A phenylalanine on a helix of the target, a flavodoxin-like domain-containing protein from Bacillaceae, was the landmark of this site. Beside it ran a loop and a largely nonpolar strand, bordered by charged side chains. The structures and binding effects described here are a prediction model's presumably reasonable guesses, and none was measured.

Target sequence: MSCNGIRAGIVYASITGNTRELAEIIADGFRKHKIEPAFCHAGSFPAWQLGELDLLAVVTYTWGNGEIPSEMKPVYEAIASQAPKQLITGAAGSGDSFYPAYCGAVDKFRDLLFVHTQLAVTLKVELMPQESDRERCQRFTDILVNRCLASAAT

Starting minibinder, 86 residues: GSSSLKKYSAELLKLAEELEKVLKKDDVGNAEKFEELNKEAEKVKEKMFKSAKSSEVIKMLKRLLADAPYSRRPIIYRIYYAAKKQ

Backbone model:
């Protein structure tokens, strides 16, 4: 089965660059599958695009006391109201384990995606992604793509 | 009826505990176990809808949500939103 027809999206928000770098590593993982993802900052992500995707990776940082950043709130609302049930999804983020609510926004998106979509995988990375994190990112994208290929075969 | 729905509700709560454990690790290495539990949850959902009207399933799920700890609510919500769409 060819990966060629898979419509993947990455929606992200970043404040210090760590989360942008994580999103870029995930994008490279899709490209190793010959999939060019729609790479989109949360502020530019139209809600109707959810209906045009087979895969979505949500890549977020955590704000305040474990909260979703304001930029990501419209994405959260769009998933709750418009995401197709069949959409294969993953939630990833970069955080600082010094804080008690480590990657709390990832947890909130994980729960939302589980409720409304076909959540396949999560990934939490501490600070700027390291070499060992690149392998985990590749596994993250492999899981998403493989789940989508298995779904298409049915 | 009602006794079958209570049985499937108990199965759902057991799956909620298992999913809580898998999600607590937050690791790409657990994706297969997560997928297996999702498939089991889908089977329980199908059984609930076959055993009762959507309105009865919704009422049961609301009772479960009222008692469930936050970390176990997502699986209940998943079925609740499926029931609301019926």
């Amino acid at each position: 089965m060819s990966c060629n027809g898979i419509r993947a999206g990455i929606v992200y928000a970043s404040i210090t660059g760590n989360t942008r770098e994580l999103a870029e590593i995930i994008a490279d993982g899709f490209r190793k599958h010959k999939i060019e993802p729609a790479f989109c900052h949360a502020g530019s992500f139209p809600a109707w695009q959810l209906g045009e995707l087979d895969l979505l990776a949500v890549v977020t940082y955590t704000w305040g006391n474990g909260e979703i950043p304001s930029e990501m709130k419209p994405v959260y609302e769009a998933i709750a109201s418009q995401a197709p049930k069949q959409l294969i999804t993953g939630a990833a983020g970069s955080g600082d384990s010094f804080y008690p609510a480590y990657c709390g926004a990832v947890d909130k998106f994980r729960d939302l995606l589980f409720v409304h979509t076909q959540l396949a995988v999560t990934l939490k990375v501490e600070l700027m992604p390291q070499e060992s994190d690149r392998e985990r990112c590749q596994r993250f994208t492999d899981i998403l793509v493989n789940r989508c290929l298995a779904s298409a075969a049915t | 009826g009602s006794s079958s729905l209570k049985k499937y509700s108990a199965e759902l709560l057991k799956l909620a505990e298992e999913l809580e454990k898998v999600l607590k690790k937050d690791d790409v290495g657990n994706a297969e176990k997560f997928e297996e539990l999702n498939k089991e949850a889908e089977k329980v959902k199908e059984k609930m809808f076959k055993s009762a009207k959507s309105s009865e399933v919704i009422k049961m799920l609301k009772r479960l949500l009222a008692d469930a700890p936050y970390s176990r609510r997502p699986i209940i919500y998943r079925i609740y939103y499926a029931a609301k769409k019926q």

That phenylalanine, F114, initially lay against binder L19 from helix 1, F34 from helix 2, and P74, I75 and R78 from helix 4. Below, residues numbered above 100 belong to the target, and the rest to the binder unless stated otherwise.

## Candidate 1: F34I + P74D

In the starting design, F34 rested on target F114, L119 and A120, and P74 on D111 and F114. Swapping both was predicted to weaken binding greatly. The binder shifted, I34 only grazed L119, D74 made no lasting contact, and R78 lost its hydrogen bond to the F114 backbone. Isoleucine may have fitted poorly, and aspartate may have been repelled by D111.

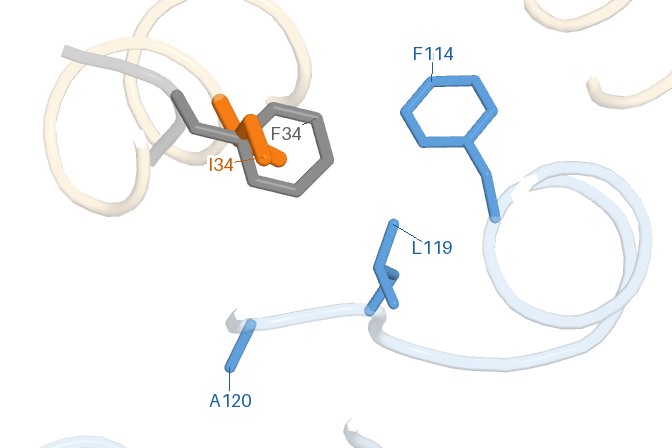
F34I is shown with the old side chain in gray, the new one in orange, and target F114, L119 and A120 in blue. In every panel, a dashed line is a polar contact in that particular model; the text counts only contacts that most of the models share.

## Candidate 2: G29E + Y81H

G29 had scarcely reached target R139, while Y81 lay against V115 and H116. This pair was computed to be highly unfavorable. Yet E29 formed a salt bridge with R139 and H81 kept the tyrosine's partners, so the contacts did not explain the loss.

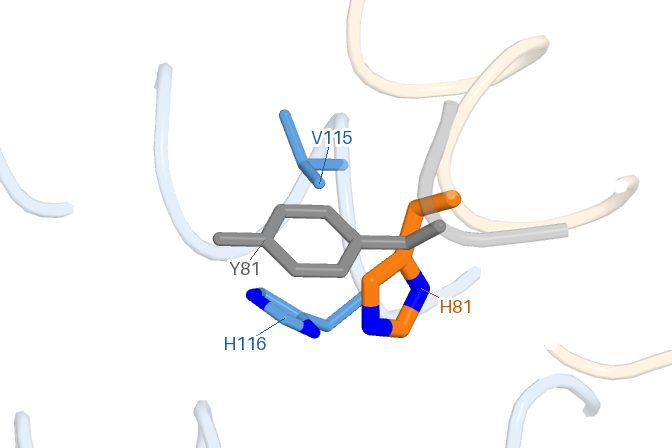
Y81H appears beside target V115 and H116.

## Candidate 3: A31L + E35I + R78H

A31 had touched target I143, and E35 had paired with R147. R78 had leaned on F114 and V115 while hydrogen bonding to Q118 and the backbone of F114 and T117. The swaps were predicted to weaken binding severely, and the binder could not be placed reliably. Histidine probably lacked the reach for arginine's hydrogen bonds, though the other swaps may have contributed.

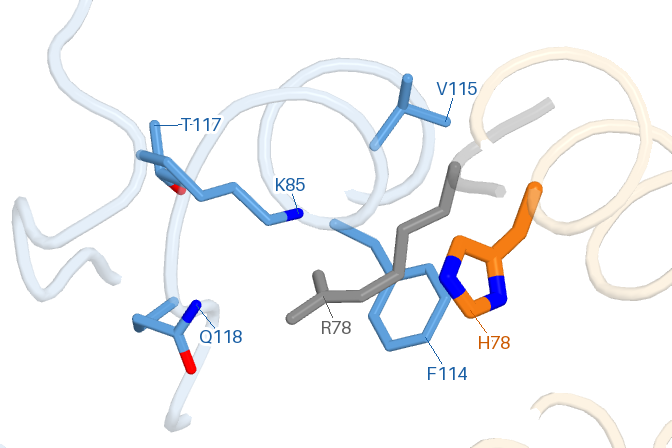
R78H is drawn with target K85, F114, V115, T117 and Q118.

## Candidate 4: N38Y + R78D

N38 had only brushed target F114 and L119, whereas R78 bonded to the end of the F114 helix. The computed effect was strongly unfavorable, with no dependable binding geometry. Backbone carbonyls at a helix end suit a positive hydrogen bond donor, so aspartate was a likely mismatch. The bulky tyrosine's share was unknown.

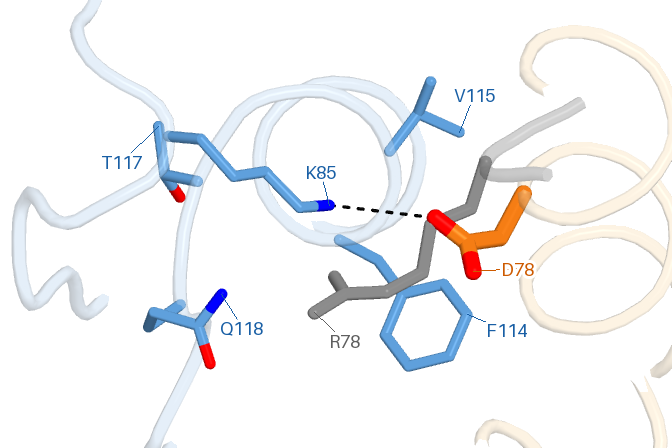
R78D is shown near target F114, V115, T117 and Q118.

## Candidate 5: V28A + P74E

V28 had nestled among target V121, L123, R139 and F140, and P74 had met D111 and F114. Together these swaps were predicted to weaken binding sharply, leaving the binder's placement uncertain. Alanine plausibly underfilled the nonpolar patch, while glutamate again brought negative charge toward D111.

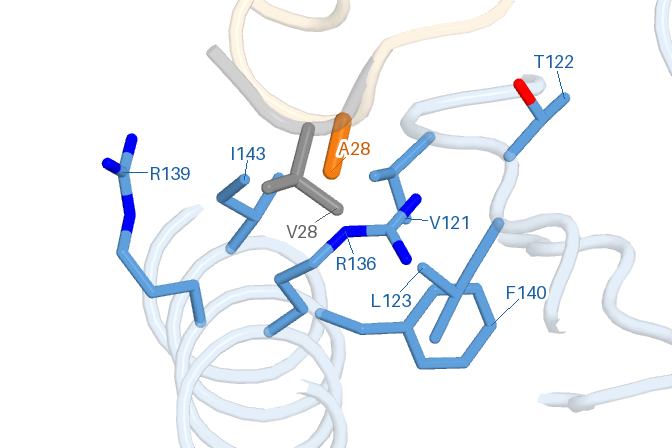
V28A is laid onto the earlier design's pose, beside target V121, L123, R139 and F140.

## Candidate 6: V28Y + I75M + Y81H

V28 had occupied the patch around target L123, I75 had touched F114, and Y81 had covered V115 and H116. The combination was computed to be unfavorable. M75 and H81 kept those partners, but Y28 lay on V121, R136 and R139, giving up L123 and F140, and binder D26 stopped packing against K124. Tyrosine may have been too large to settle in.

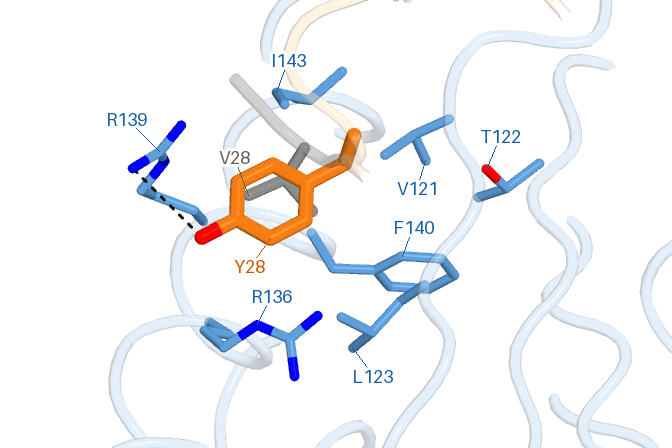
V28Y appears among target V121, L123, R136, R139 and F140.

## Candidate 7: E35S + Y77P

E35 had formed a salt bridge with target R147, and Y77 had rested on V115. Predicted binding weakened greatly. The binder moved, S35 hardly reached R147, and P77 had no stable partner. Proline probably distorted helix 4 as well as removing an aromatic contact.

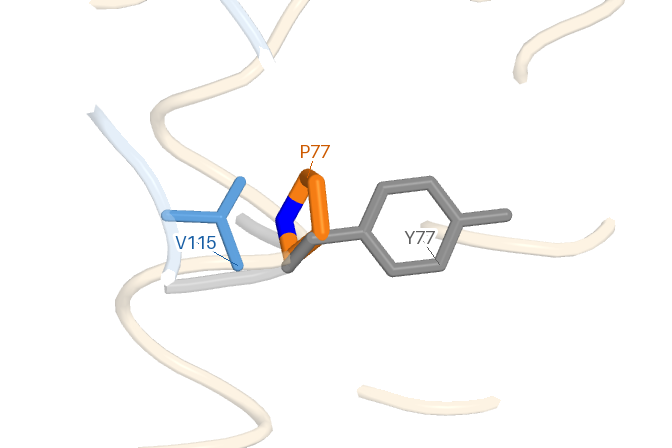
Y77P is shown next to target V115.

## Candidate 8: V28L + N38S

V28 had contacted target V121, L123, R139 and F140, while N38 skimmed F114 and L119. These swaps were predicted to strengthen binding, and both entered the best design so far. L28 traded V121 for R136 and retained the other partners, while S38 only grazed F114 and Q118. Leucine's extra reach was a likely benefit, although it was never tested alone.

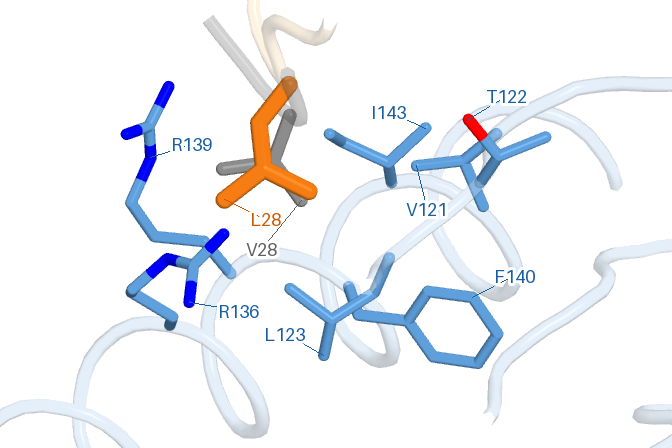
V28L is drawn with target V121, L123, R136, R139 and F140.

## Candidate 9: A31M + E42R + R78E

In the updated design, A31 touched I143, E42 paired with target K85, and R78 held its hydrogen bonds despite lying near that same lysine. The swaps were computed to be very unfavorable, and no trustworthy pose emerged. Glutamate could not donate arginine's hydrogen bonds, a likely cost. R42 may also have repelled the lysine, and M31 may have crowded I143.

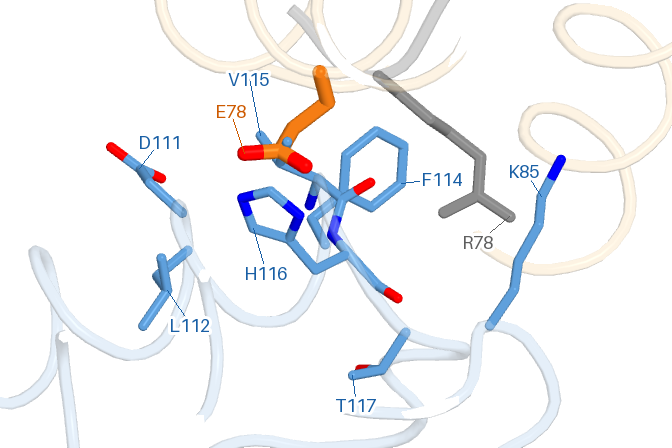
R78E is laid onto the earlier design's pose, near target K85, F114, V115 and T117.

## Candidate 10: L23F + E35A + P74N

L23 had lain against target R110, E35 had paired with R147, and P74 had touched D111. This set was computed to be favorable and was carried forward whole. F23 reached F114 and L119 as well as R110, N74 hydrogen bonded to D111, and A35 gave up the salt bridge. Broader aromatic packing and a neutral donor facing D111 could both have helped.

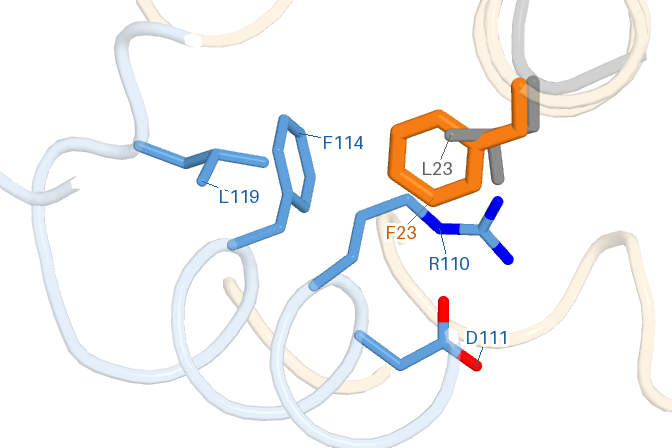
L23F appears with target R110, D111, F114 and L119.

## Candidate 11: I75V + K85W

I75 had rested on target F114, and the binder's K85 had just reached target A83. Predicted binding was essentially unchanged, and neither swap was kept. V75 still met F114, while W85 found no consistent partner. Isoleucine's extra carbon seemed dispensable.

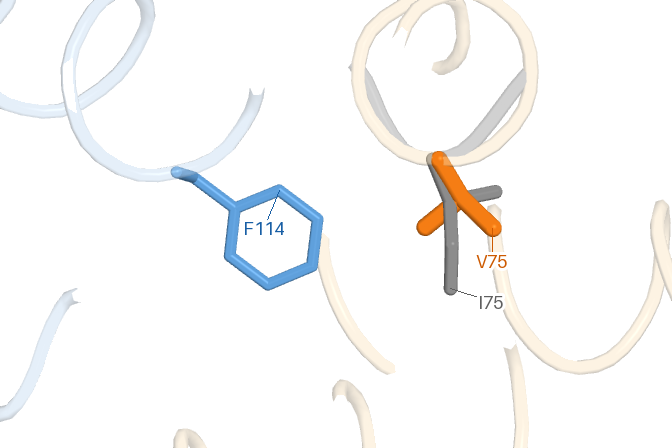
I75V is shown beside target F114.

## Candidate 12: L28W + Y81F

L28 had sat against target L123, R136, R139 and F140, and Y81 against V115 and H116. The pair was predicted to weaken binding. W28 nevertheless added V121 and I143, F81 kept its neighbors, and N74 gained V115. The contacts offered no explanation, though an awkward fit of the large ring or loss of the tyrosine hydroxyl was possible.

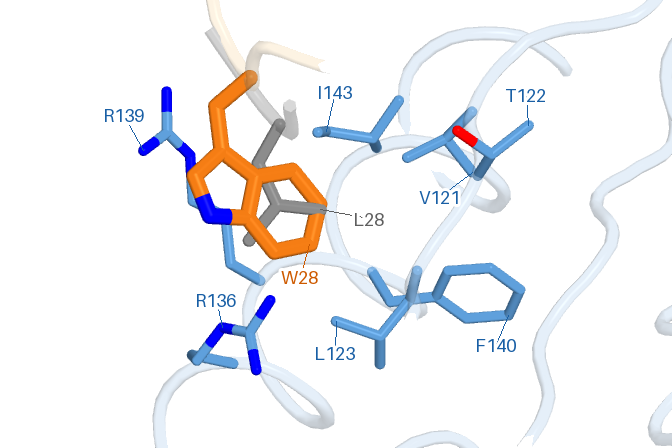
L28W is drawn among target V121, L123, R136, R139, F140 and I143.

## Candidate 13: F34L + E42D

By now F34 lay on target L119, A120 and V121, and E42 had no persistent contact. The computed effect was favorable, so both swaps joined the best design so far. L34 met F114, L119 and A120, N74 also reached F114, and D42 brushed Q118. Leucine may have allowed a closer fit around F114. The earlier isoleucine differed in branching next to the backbone, and had come with P74D.

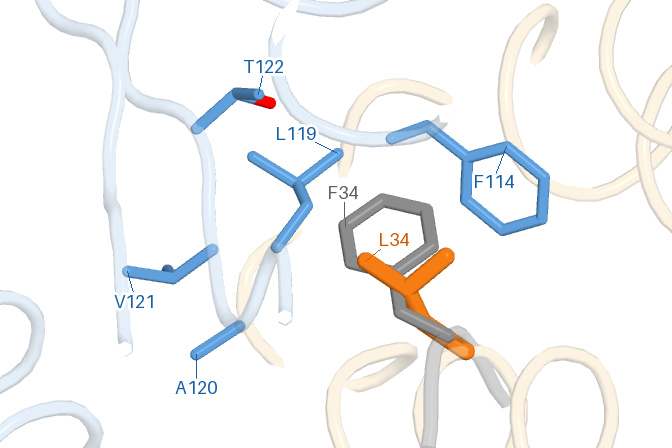
F34L appears against target F114, L119, A120 and V121.

## Candidate 14: A10K + D26G + I75V

A10 had no regular target partner, loop residue D26 hydrogen bonded to T122 and paired with K124, and I75 touched F114. The swaps were computed to be roughly neutral and were not retained. K10 and G26 made no lasting contacts, and V75 stayed on F114. Binder D27 perhaps compensated, since it now met T122 and L123 and hydrogen bonded to the K124 backbone.

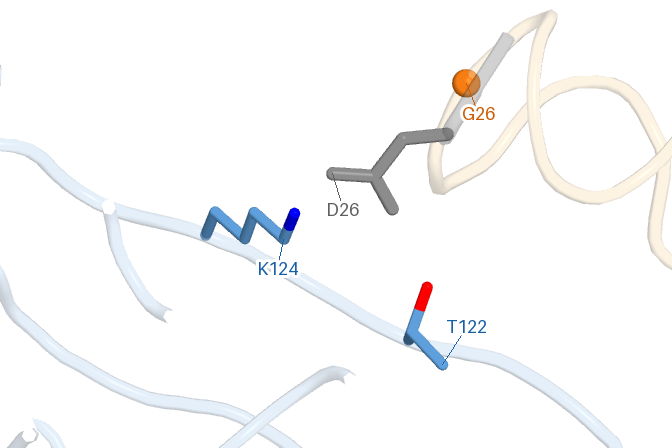
D26G is shown with target T122 and K124.

## Candidate 15: A35E + I75F

A35 had made only glancing contact with target R147, while I75 sat on F114. Changing both was predicted to weaken binding. E35 restored the salt bridge and F75 touched F114, but N74 lost its contact with that ring. The larger side chain at 75 may have disturbed local packing, and the salt bridge did not prevent the decline.

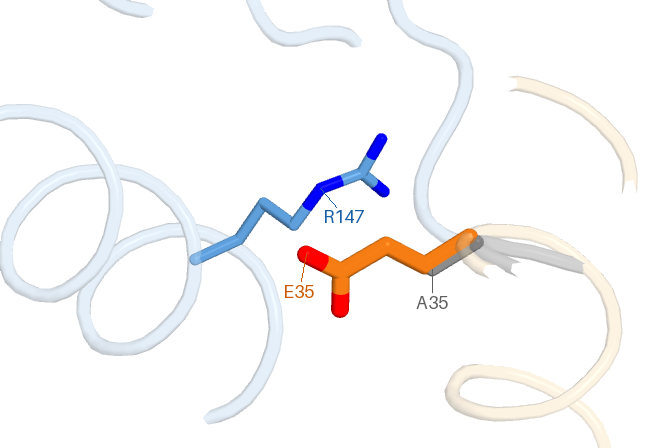
A35E is drawn beside target R147.

## Candidate 16: L28P + A31V + L34S

Along helix 2, L28 had contacted target R136 and R139, A31 had met I143, and L34 had covered F114, L119 and A120. The result was computed to be strongly unfavorable. P28 merely skimmed T122 and L123, V31 moved onto L119, A120 and V121, and S34 kept only F114. S38 gained F114, but D26 lost T122 and K124. Proline and a small polar serine probably unseated this nonpolar helix face.

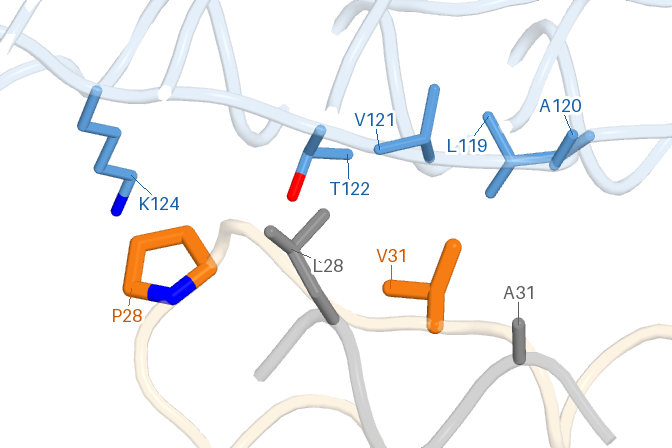
L28P and A31V are shown with the old binder laid onto the new pose, near target L119, A120, V121, T122 and K124.

## Candidate 17: N74W + A82D

N74 had hydrogen bonded to target D111 and touched F114, while A82 scarcely met target K85. Predicted binding stayed about level, and the swaps were left out. W74 lay on D111 and V115 without the hydrogen bond, D82 formed a salt bridge with target K85, and D26 lost its bridge to K124. Gains and losses may have cancelled.

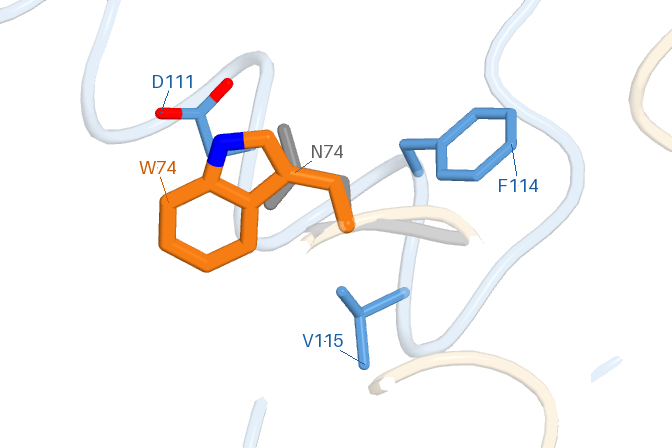
N74W appears with target D111, F114 and V115.

## What the predictions favored

Candidate 13 was the best overall, carrying L23F + V28L + F34L + E35A + N38S + E42D + P74N. It was predicted to bind far more strongly than the start, with a confidently modelled interface.

Final sequence: GSSSLKKYSAELLKLAEELEKVFKKDDLGNAEKLAELSKEADKVKEKMFKSAKSSEVIKMLKRLLADAPYSRRNIIYRIYYAAKKQ

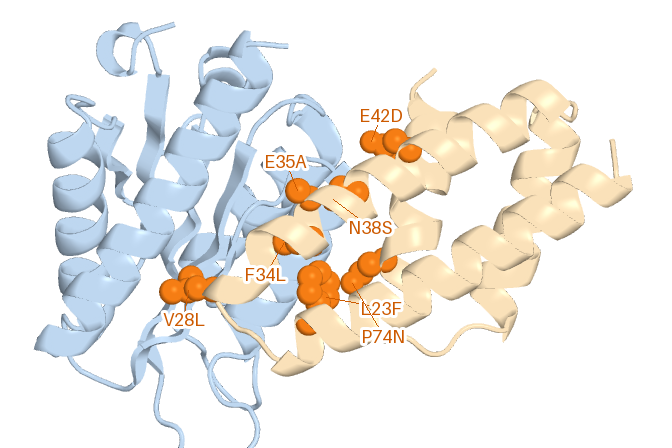
The final complex shows the target in pale blue and the binder in pale orange, with side chains that differ from the start as orange spheres.

The predictions favored a nonpolar enclosure for target F114, built from binder L19, F23, L34 and isoleucine or valine at 75. Helix 2 did best with a medium aliphatic leucine at 28, against R136 and R139, and a small alanine at 31, against I143. On helix 4, the aromatic Y77 and Y81 covered V115, with Y81 also reaching H116.

The preferred polar contacts were arginine at 78, bonding to Q118 and the F114 and T117 backbone, and a neutral residue such as asparagine at 74, facing D111. The salt bridges from 26 and 35 appeared dispensable.

The predictions argued against replacing R78, acids at 74, proline in the contacting helices, large rings at 28 or 75, and very small side chains at 28 or 34. Because every candidate combined swaps, each of these preferences remained an inference.